# Minibinder variants against a bacterial lipoyl-binding domain-containing protein

Target sequence: MGEFLEAAFEKFIFKVKVGYLYSREEFWADIQGSVATVGLTDFLQKSRGDVAFLETVEPGLEVKRGDEIGKIETIKATFGIMAPVSGKVVEVNPEMDASPYLINHDPYGGGWIYRIQLIDPEADKGQLLQASQYFELMKNKIAQEAKKLYG

Starting binder: MSLIERVFNEVYAKIKDRLSPENQEEFRKVYENVHYVYRGMPDLPGAEEFLREQAKRHIRFFLGRLRKKGRISEELARELRGELR

Here is the predicted structure of the unmutated complex.
């Protein structure tokens, strides 16, 4: 389903894809059976800026939820990709070698970064936020950012 | 032609003819990404120097990928990366 929840702040519209699950670190997971596809939320990529350089881990690496599994450099910042689930990395998006801007252009689609074979899909689902829950968290973060800018 | 396009083309020109046509075609993806990332950079004092350094970083990264994939030799990759200094 291509449905989105949306909130606006200044010139930006921030979307949250309905049907995906979300970490508090603002990474999404699309869990289909025992495999999760993961990427950055629209809010995170807009907050951090356009991806200039991307460092990924290799397929075969075993990761735990919360581990740093990559690094992103934008013009504004360098930050880690934090695993939203636990398992084994089985694929890195081949487009990321040359076209990391897909993270910014299509964060919930072509901007996916990893596919992870999950150890315990139900445990991961229990630790992640539903789209509506993440949407509320996102709106609280937007309000905090607004307070910093306007006082 | 935008500032990033001009600067990037100037830097790439230093090594372009040393790459196979196939590798030049692969470079088009790098060009698209760089154009996207730096599209809003104003043409102000210091901007050209900054963009030239970023262009060198992106082209060196591309050369590293080609080397890793076996598309160019270690020696050629090292030589071309040095020419971007």
């Amino acid at each position: 389903m291509g449905e989105f929840l949306e909130a606006a702040f200044e010139k930006f519209i921030f979307k949250v894809k309905v049907g995906y699950l979300y970490s508090r670190e603002e990474f999404w997971a699309d869990i289909q059976g025992s495999v999760a596809t993961v990427g950055l939320t629209d809010f995170l990529q807009k907050s951090r800026g356009d991806v200039a350089f991307l460092e990924t881990v290799e397929p075969g690496l075993e990761v735990k939820r919360g581990d740093e599994i990559g690094k992103i450099e934008t013009i504004k910042a360098t930050f880690g990709i934090m695993a939203p689930v636990s398992g084994k990395v089985v694929e890195v998006n081949p487009e990321m070698d040359a076209s990391p801007y897909l993270i910014n252009h299509d964060p919930y689609g072509g901007g996916w970064i990893y596919r992870i074979q999950l150890i315990d899909p139900e445990a991961d689902k229990g630790q992640l936020l539903q789209a509506s829950q993440y949407f509320e968290l996102m709106k609280n973060k937007i309000a905090q950012e607004a307070k910093k800018l306007y006082g | 032609m935008s500032l990033i396009e001009r600067v990037f083309n100037e830097v790439y020109a230093k090594i372009k003819d040393r790459l196979s046509p196939e590798n030049q075609e692969e470079f088009r993806k790098v060009y698209e990404n760089v154009h996207y990332v730096y599209r809003g950079m104003p043409d102000l004092p210091g901007a050209e120097e900054f963009l030239r350094e970023q262009a060198k970083r992106h082209i060196r990264f591309f050369l590293g990928r080609l080397r890793k994939k076996g598309r160019i030799s270690e020696e050629l990759a090292r030589e071309l990366r040095g020419e971007l200094r």

All structures and binding changes here were predicted by a model for each variant, and none was measured.

## Round 1: K29R

K29R, in the binder's helix 2, left predicted binding about the same. The lysine had rested against target A98. Arginine kept that contact and added a salt bridge to target E95 and a hydrogen bond to S99. These extra interactions brought no clear benefit, so the starting design remained the baseline.

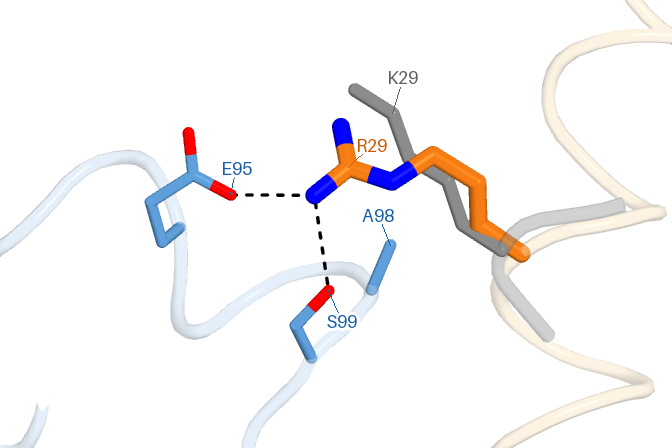
K29R with target E95, A98 and S99, showing the old side chain in gray, the new one in orange and target residues in blue. Only one of the repeated predictions is pictured each time, with dashes for its possible hydrogen bonds; some don't hold up in repeat predictions, and the text doesn't count them.

## Round 2: H58F

The helix 3 mutation H58F ranked level with the baseline and was not kept. Histidine had touched target A52 and F53, whereas phenylalanine touched only F53. The pose shifted: binder N33 gained hydrogen bonds to the target backbone at V51 and A52, while binder Y36 and R39 lost contact with target D50. The gains and losses may have offset each other.

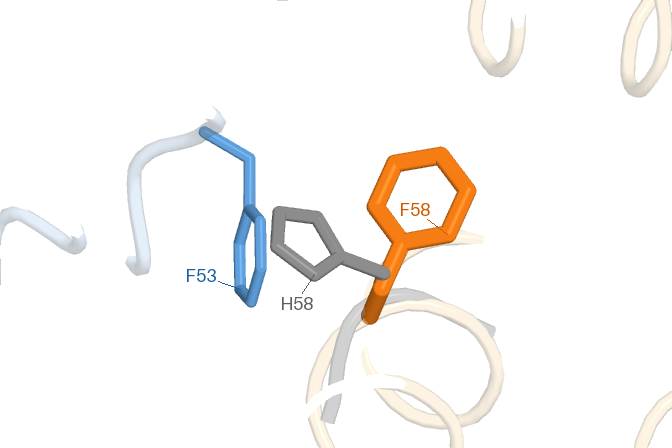
H58F beside target F53, with the old binder laid onto the new pose.

## Round 3: Y36N

With Y36N in helix 2, the modelled interaction hardly changed, and the baseline stood. Tyrosine had lain against target D50 and Y101, but the smaller asparagine only grazed these and H105. The aromatic ring therefore appeared dispensable.

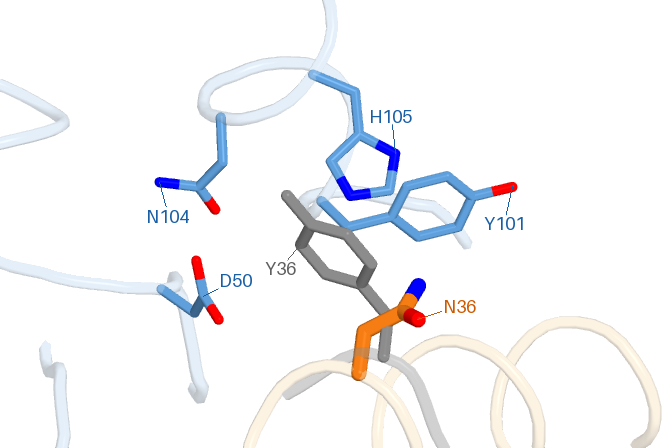
Y36N with target D50, Y101, N104 and H105.

## Round 4: R39Y

R39Y, in a binder loop, was computed to be neutral and was set aside. The salt bridge to target D50 disappeared, and tyrosine found no lasting partner. That charge pair seemed to contribute little, as is common for salt bridges exposed to water.

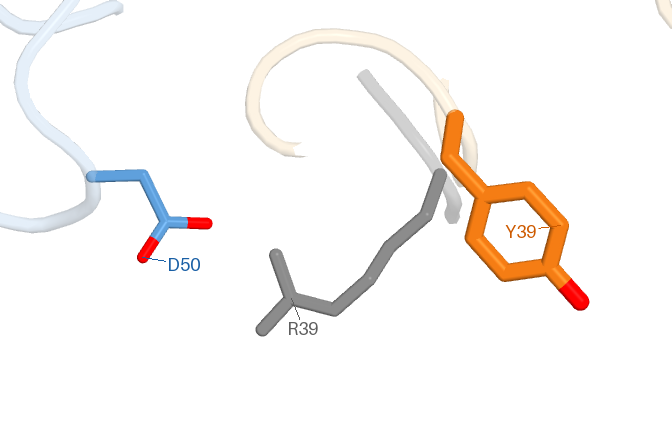
R39Y with target D50.

## Round 5: R57M

Predicted binding was far weaker with R57M in helix 3, so arginine stayed. It had lain against target F53 and formed a salt bridge with E73. With methionine, the model could not place the binder confidently. Methionine is long but uncharged, which suggests that the charge pair mattered.

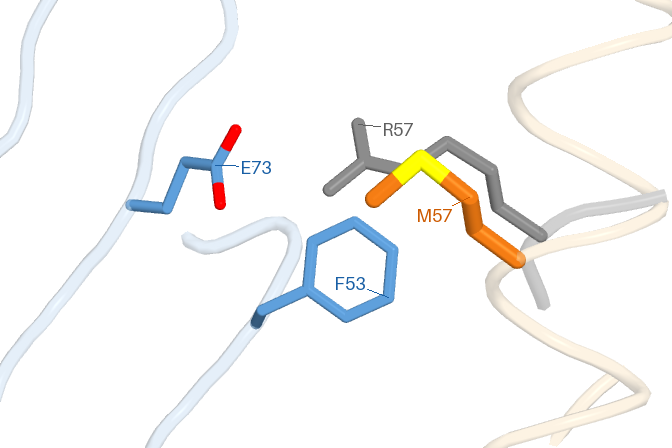
R57M with target F53 and E73.

## Round 6: K29Y

K29Y made no real difference to the ranking and was not adopted. Tyrosine met target A98 as lysine had, while binder Y36 gained a hydrogen bond to target D50 and a contact with H105. Together with K29R, this suggested a tolerant position with no need for a positive charge.

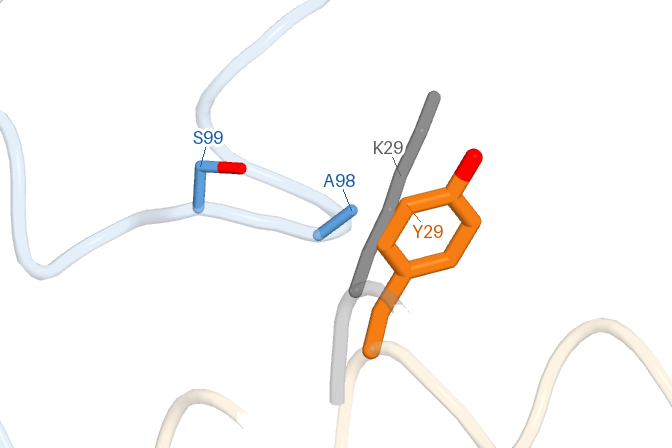
K29Y with target A98 and S99.

## Round 7: Y36D

Y36D ranked far worse than the baseline and was dropped. Tyrosine had contacted target D50 and Y101, but the variant had no reliable bound arrangement. Because the similarly sized asparagine had been tolerated, repulsion between the new carboxylate and target D50 is a likelier cause than loss of the ring.

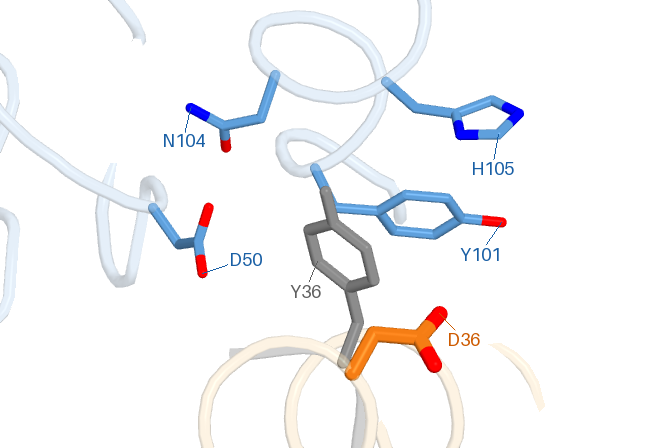
Y36D laid onto the earlier design's pose, with target D50, Y101, N104 and H105.

## Round 8: K69S

The helix 3 variant K69S was expected to bind about as well as the baseline, which stayed in place. Lysine had formed a salt bridge with target D97, and the short serine made no consistent contact. This charge pair also appeared optional.

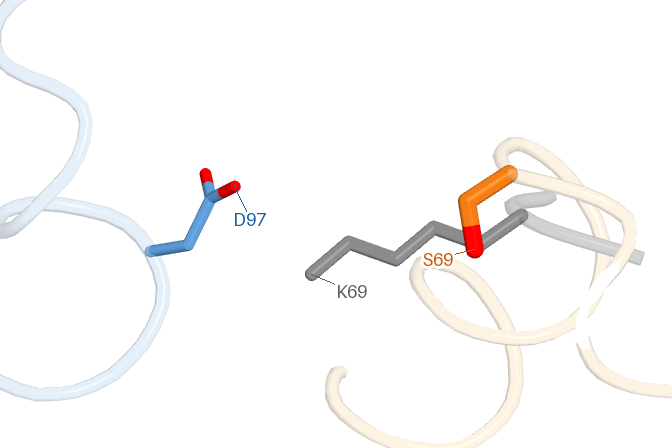
K69S with target D97.

## Round 9: Y38F

Y38F, at the end of helix 2, was computed to be highly unfavorable and was not kept. Both rings leaned on target I75. Elsewhere, binder H58 exchanged its packing against target A52 for a hydrogen bond to that residue's backbone. These contacts do not explain why removing a hydroxyl cost so much.

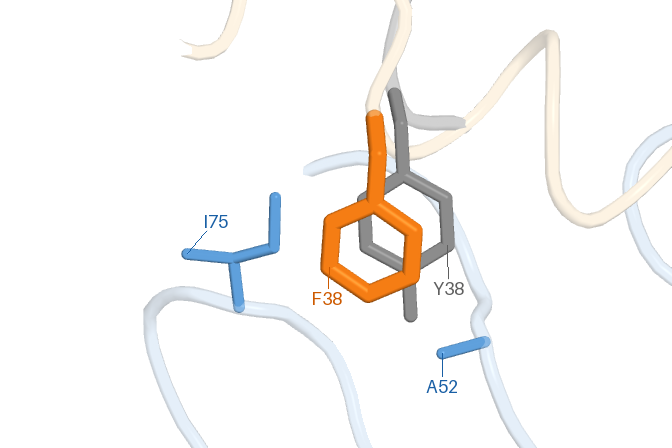
Y38F with target A52 and I75.

## Round 10: R39H

Predicted binding held steady with R39H, and the baseline was unchanged. Histidine gave up the salt bridge to target D50 and formed nothing stable in its place. As with R39Y, this loop contact seemed expendable.

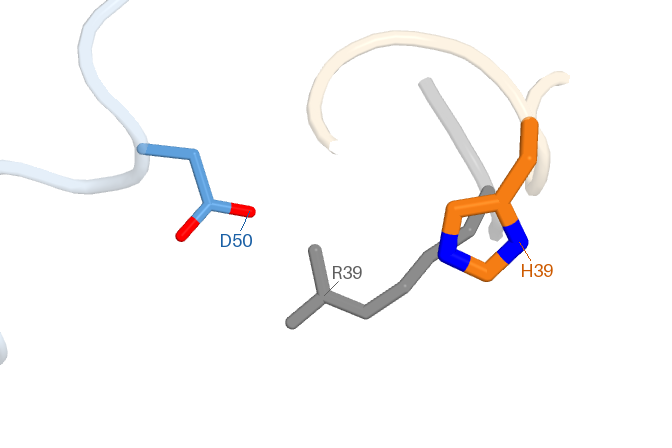
R39H with target D50.

## Round 11: R57I

R57I was expected to be a much weaker binder and was discarded. Where arginine had engaged target F53 and E73, isoleucine left the binder's placement uncertain. Two differently shaped hydrophobic residues had now fared poorly, supporting the inference that this site needs arginine's charge and reach.

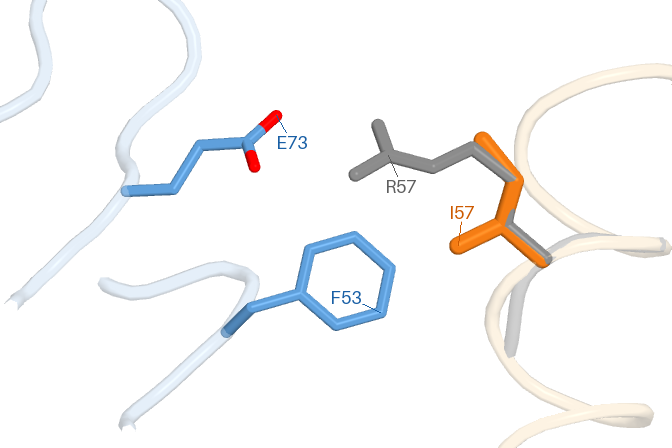
R57I laid onto the earlier design's pose, with target F53 and E73.

## Round 12: F62H

The modelled interaction got much stronger with F62H in helix 3, and this variant became the baseline. Phenylalanine had made no persistent contact with the target. Histidine settled against target D97 and A98 and hydrogen-bonded to the D97 backbone, while binder Y36 picked up a contact with target H105. A ring with polar nitrogens probably suited this stretch of backbone better than a purely hydrophobic one.

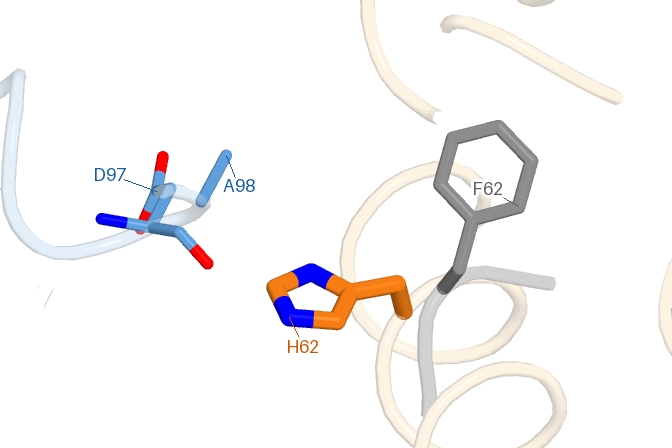
F62H with target D97 and A98.

## Round 13: E26S

E26S, in helix 2, ranked worse than the F62H baseline and was left out. Glutamate and serine each only brushed target A98, but binder H62 lost its contact with that residue in the variant. The cost may therefore have been indirect.

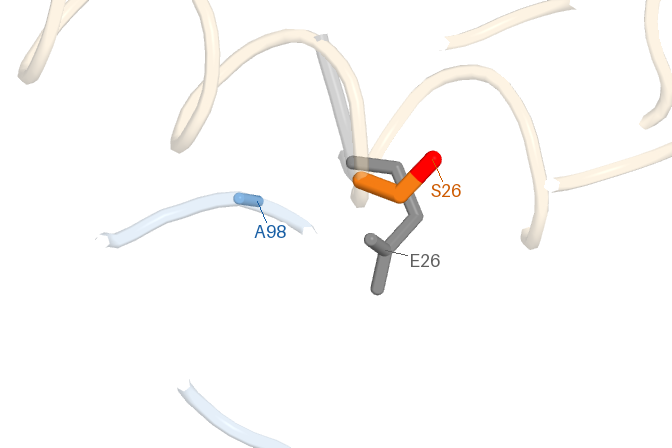
E26S with target A98.

## Round 14: N33W

N33W, in helix 2, made predicted binding far weaker, and asparagine was retained. It had fitted against target P100 and Y101 and hydrogen-bonded to the Y101 backbone. Tryptophan still touched both, reached target A52 and bonded to the V51 backbone instead. Losing the bond to Y101, or fitting a bulky ring into a close space, may have outweighed the new contacts.

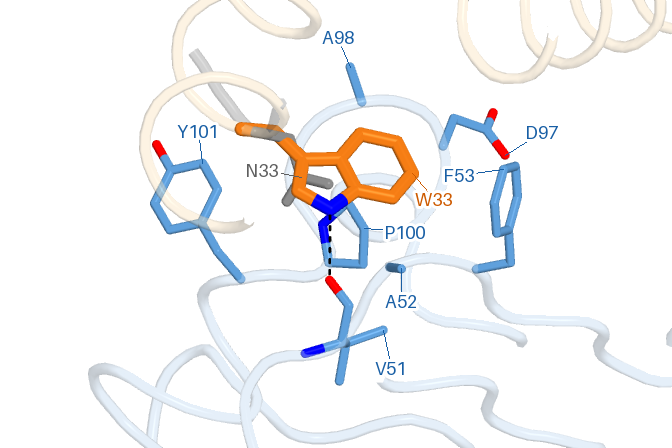
N33W with target V51, A52, F53, D97, A98, P100 and Y101.

## Round 15: R65K

R65K, in helix 3, was computed to be favorable and joined F62H in the baseline. In this background, arginine had hydrogen-bonded to the backbone of target L54 and lain against D97, forming a salt bridge with it. Lysine did all the same things, so the contacts do not account for the gain.

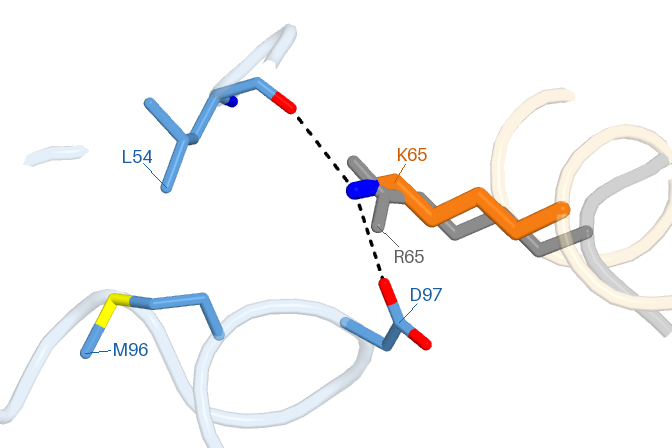
R65K with target L54, M96 and D97.

## Round 16: Y36R

Y36R ranked alongside the F62H/R65K baseline and was not carried forward. Tyrosine had hydrogen-bonded to target D50 and touched D50, Y101, N104 and H105. Arginine kept only the Y101 and H105 contacts. With neutral and positive replacements both tolerated, negative charge remained the likely problem with Y36D.

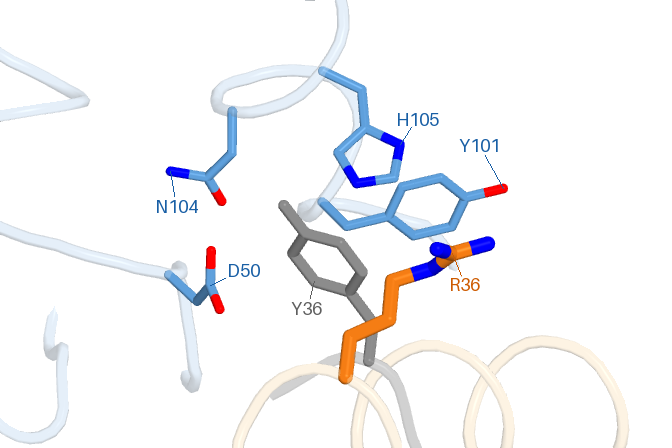
Y36R with target D50, Y101, N104 and H105.

## Round 17: V30W

The modelled interaction got weaker with V30W in helix 2, so valine stayed. Both side chains contacted target A98. With tryptophan, however, binder H62 lost its hydrogen bond and packing with target D97, and binder E26 came close to that same acidic residue. The large ring probably disturbed its neighbors, replacing useful contacts with charge repulsion.

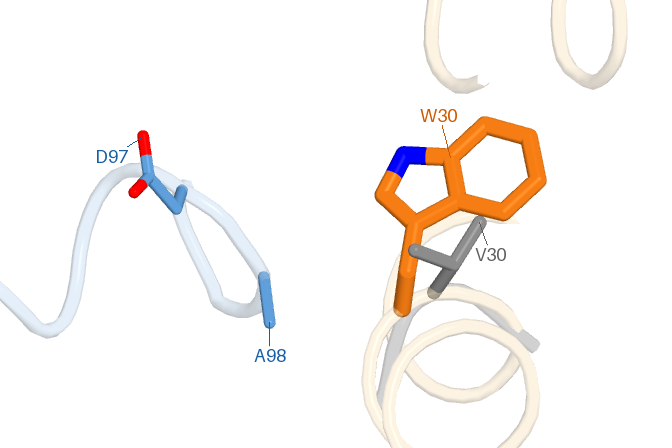
V30W with target D97 and A98.

## Round 18: E26Y

Predicted binding was stronger with E26Y, which entered the baseline. Glutamate had only skimmed target A98, whereas tyrosine lay against D97 and A98 and hydrogen-bonded to the D97 backbone. Binder H62 lost its own bond to that backbone, and among other shifts, binder N33 gained one to target V51. Since serine had also removed the charge yet ranked worse, the benefit probably came from tyrosine's reach, ring and hydroxyl.

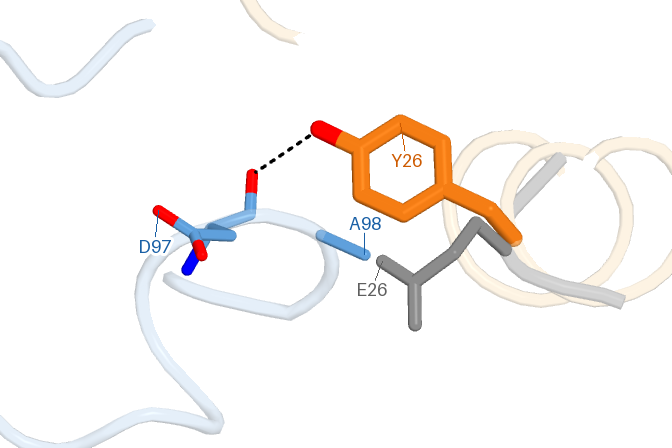
E26Y with target D97 and A98.

## E26Y/F62H/R65K

The best design overall carried E26Y/F62H/R65K. It ranked far better than the start, and its interface was predicted with confidence.

Final binder: MSLIERVFNEVYAKIKDRLSPENQEYFRKVYENVHYVYRGMPDLPGAEEFLREQAKRHIRFHLGKLRKKGRISEELARELRGELR

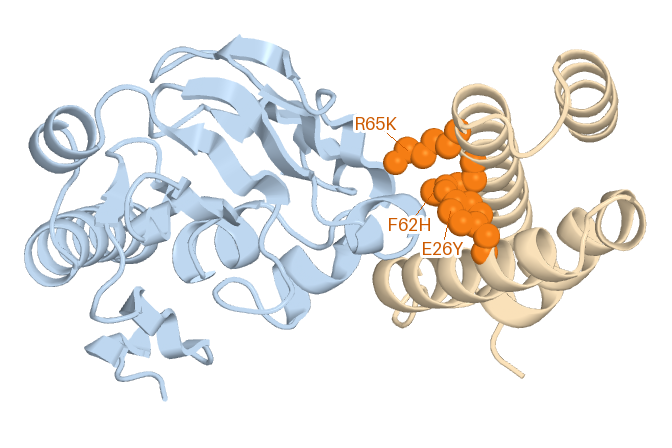
The final complex, with the target in pale blue, the binder in pale orange and the E26Y/F62H/R65K side chains as orange spheres.

## What the predictions favor

The predictions favor keeping three binder residues: arginine at 57 against target F53 and E73, tyrosine at 38 against target I75, and the small, polar asparagine at 33 beside target P100 and Y101. Binder V37, H58 and F61 add packing around target A52, F53 and I75, although V37 and F61 were never varied.

The gains all arose near target D97 and A98. There the model favors rings that can hydrogen-bond, namely tyrosine at binder position 26 and histidine at 62, along with lysine at 65. H62 gave the large step but was not among the final design's steady contacts, so its role alongside Y26 is uncertain.

Binder positions 29, 39, 58 and 69 tolerated the replacements tried, and adding or removing a salt bridge often changed little. The predictions argue against hydrophobic replacements at 57, a negative charge at 36, loss of the hydroxyl at 38, serine at 26, and tryptophan's bulk at 30 or 33.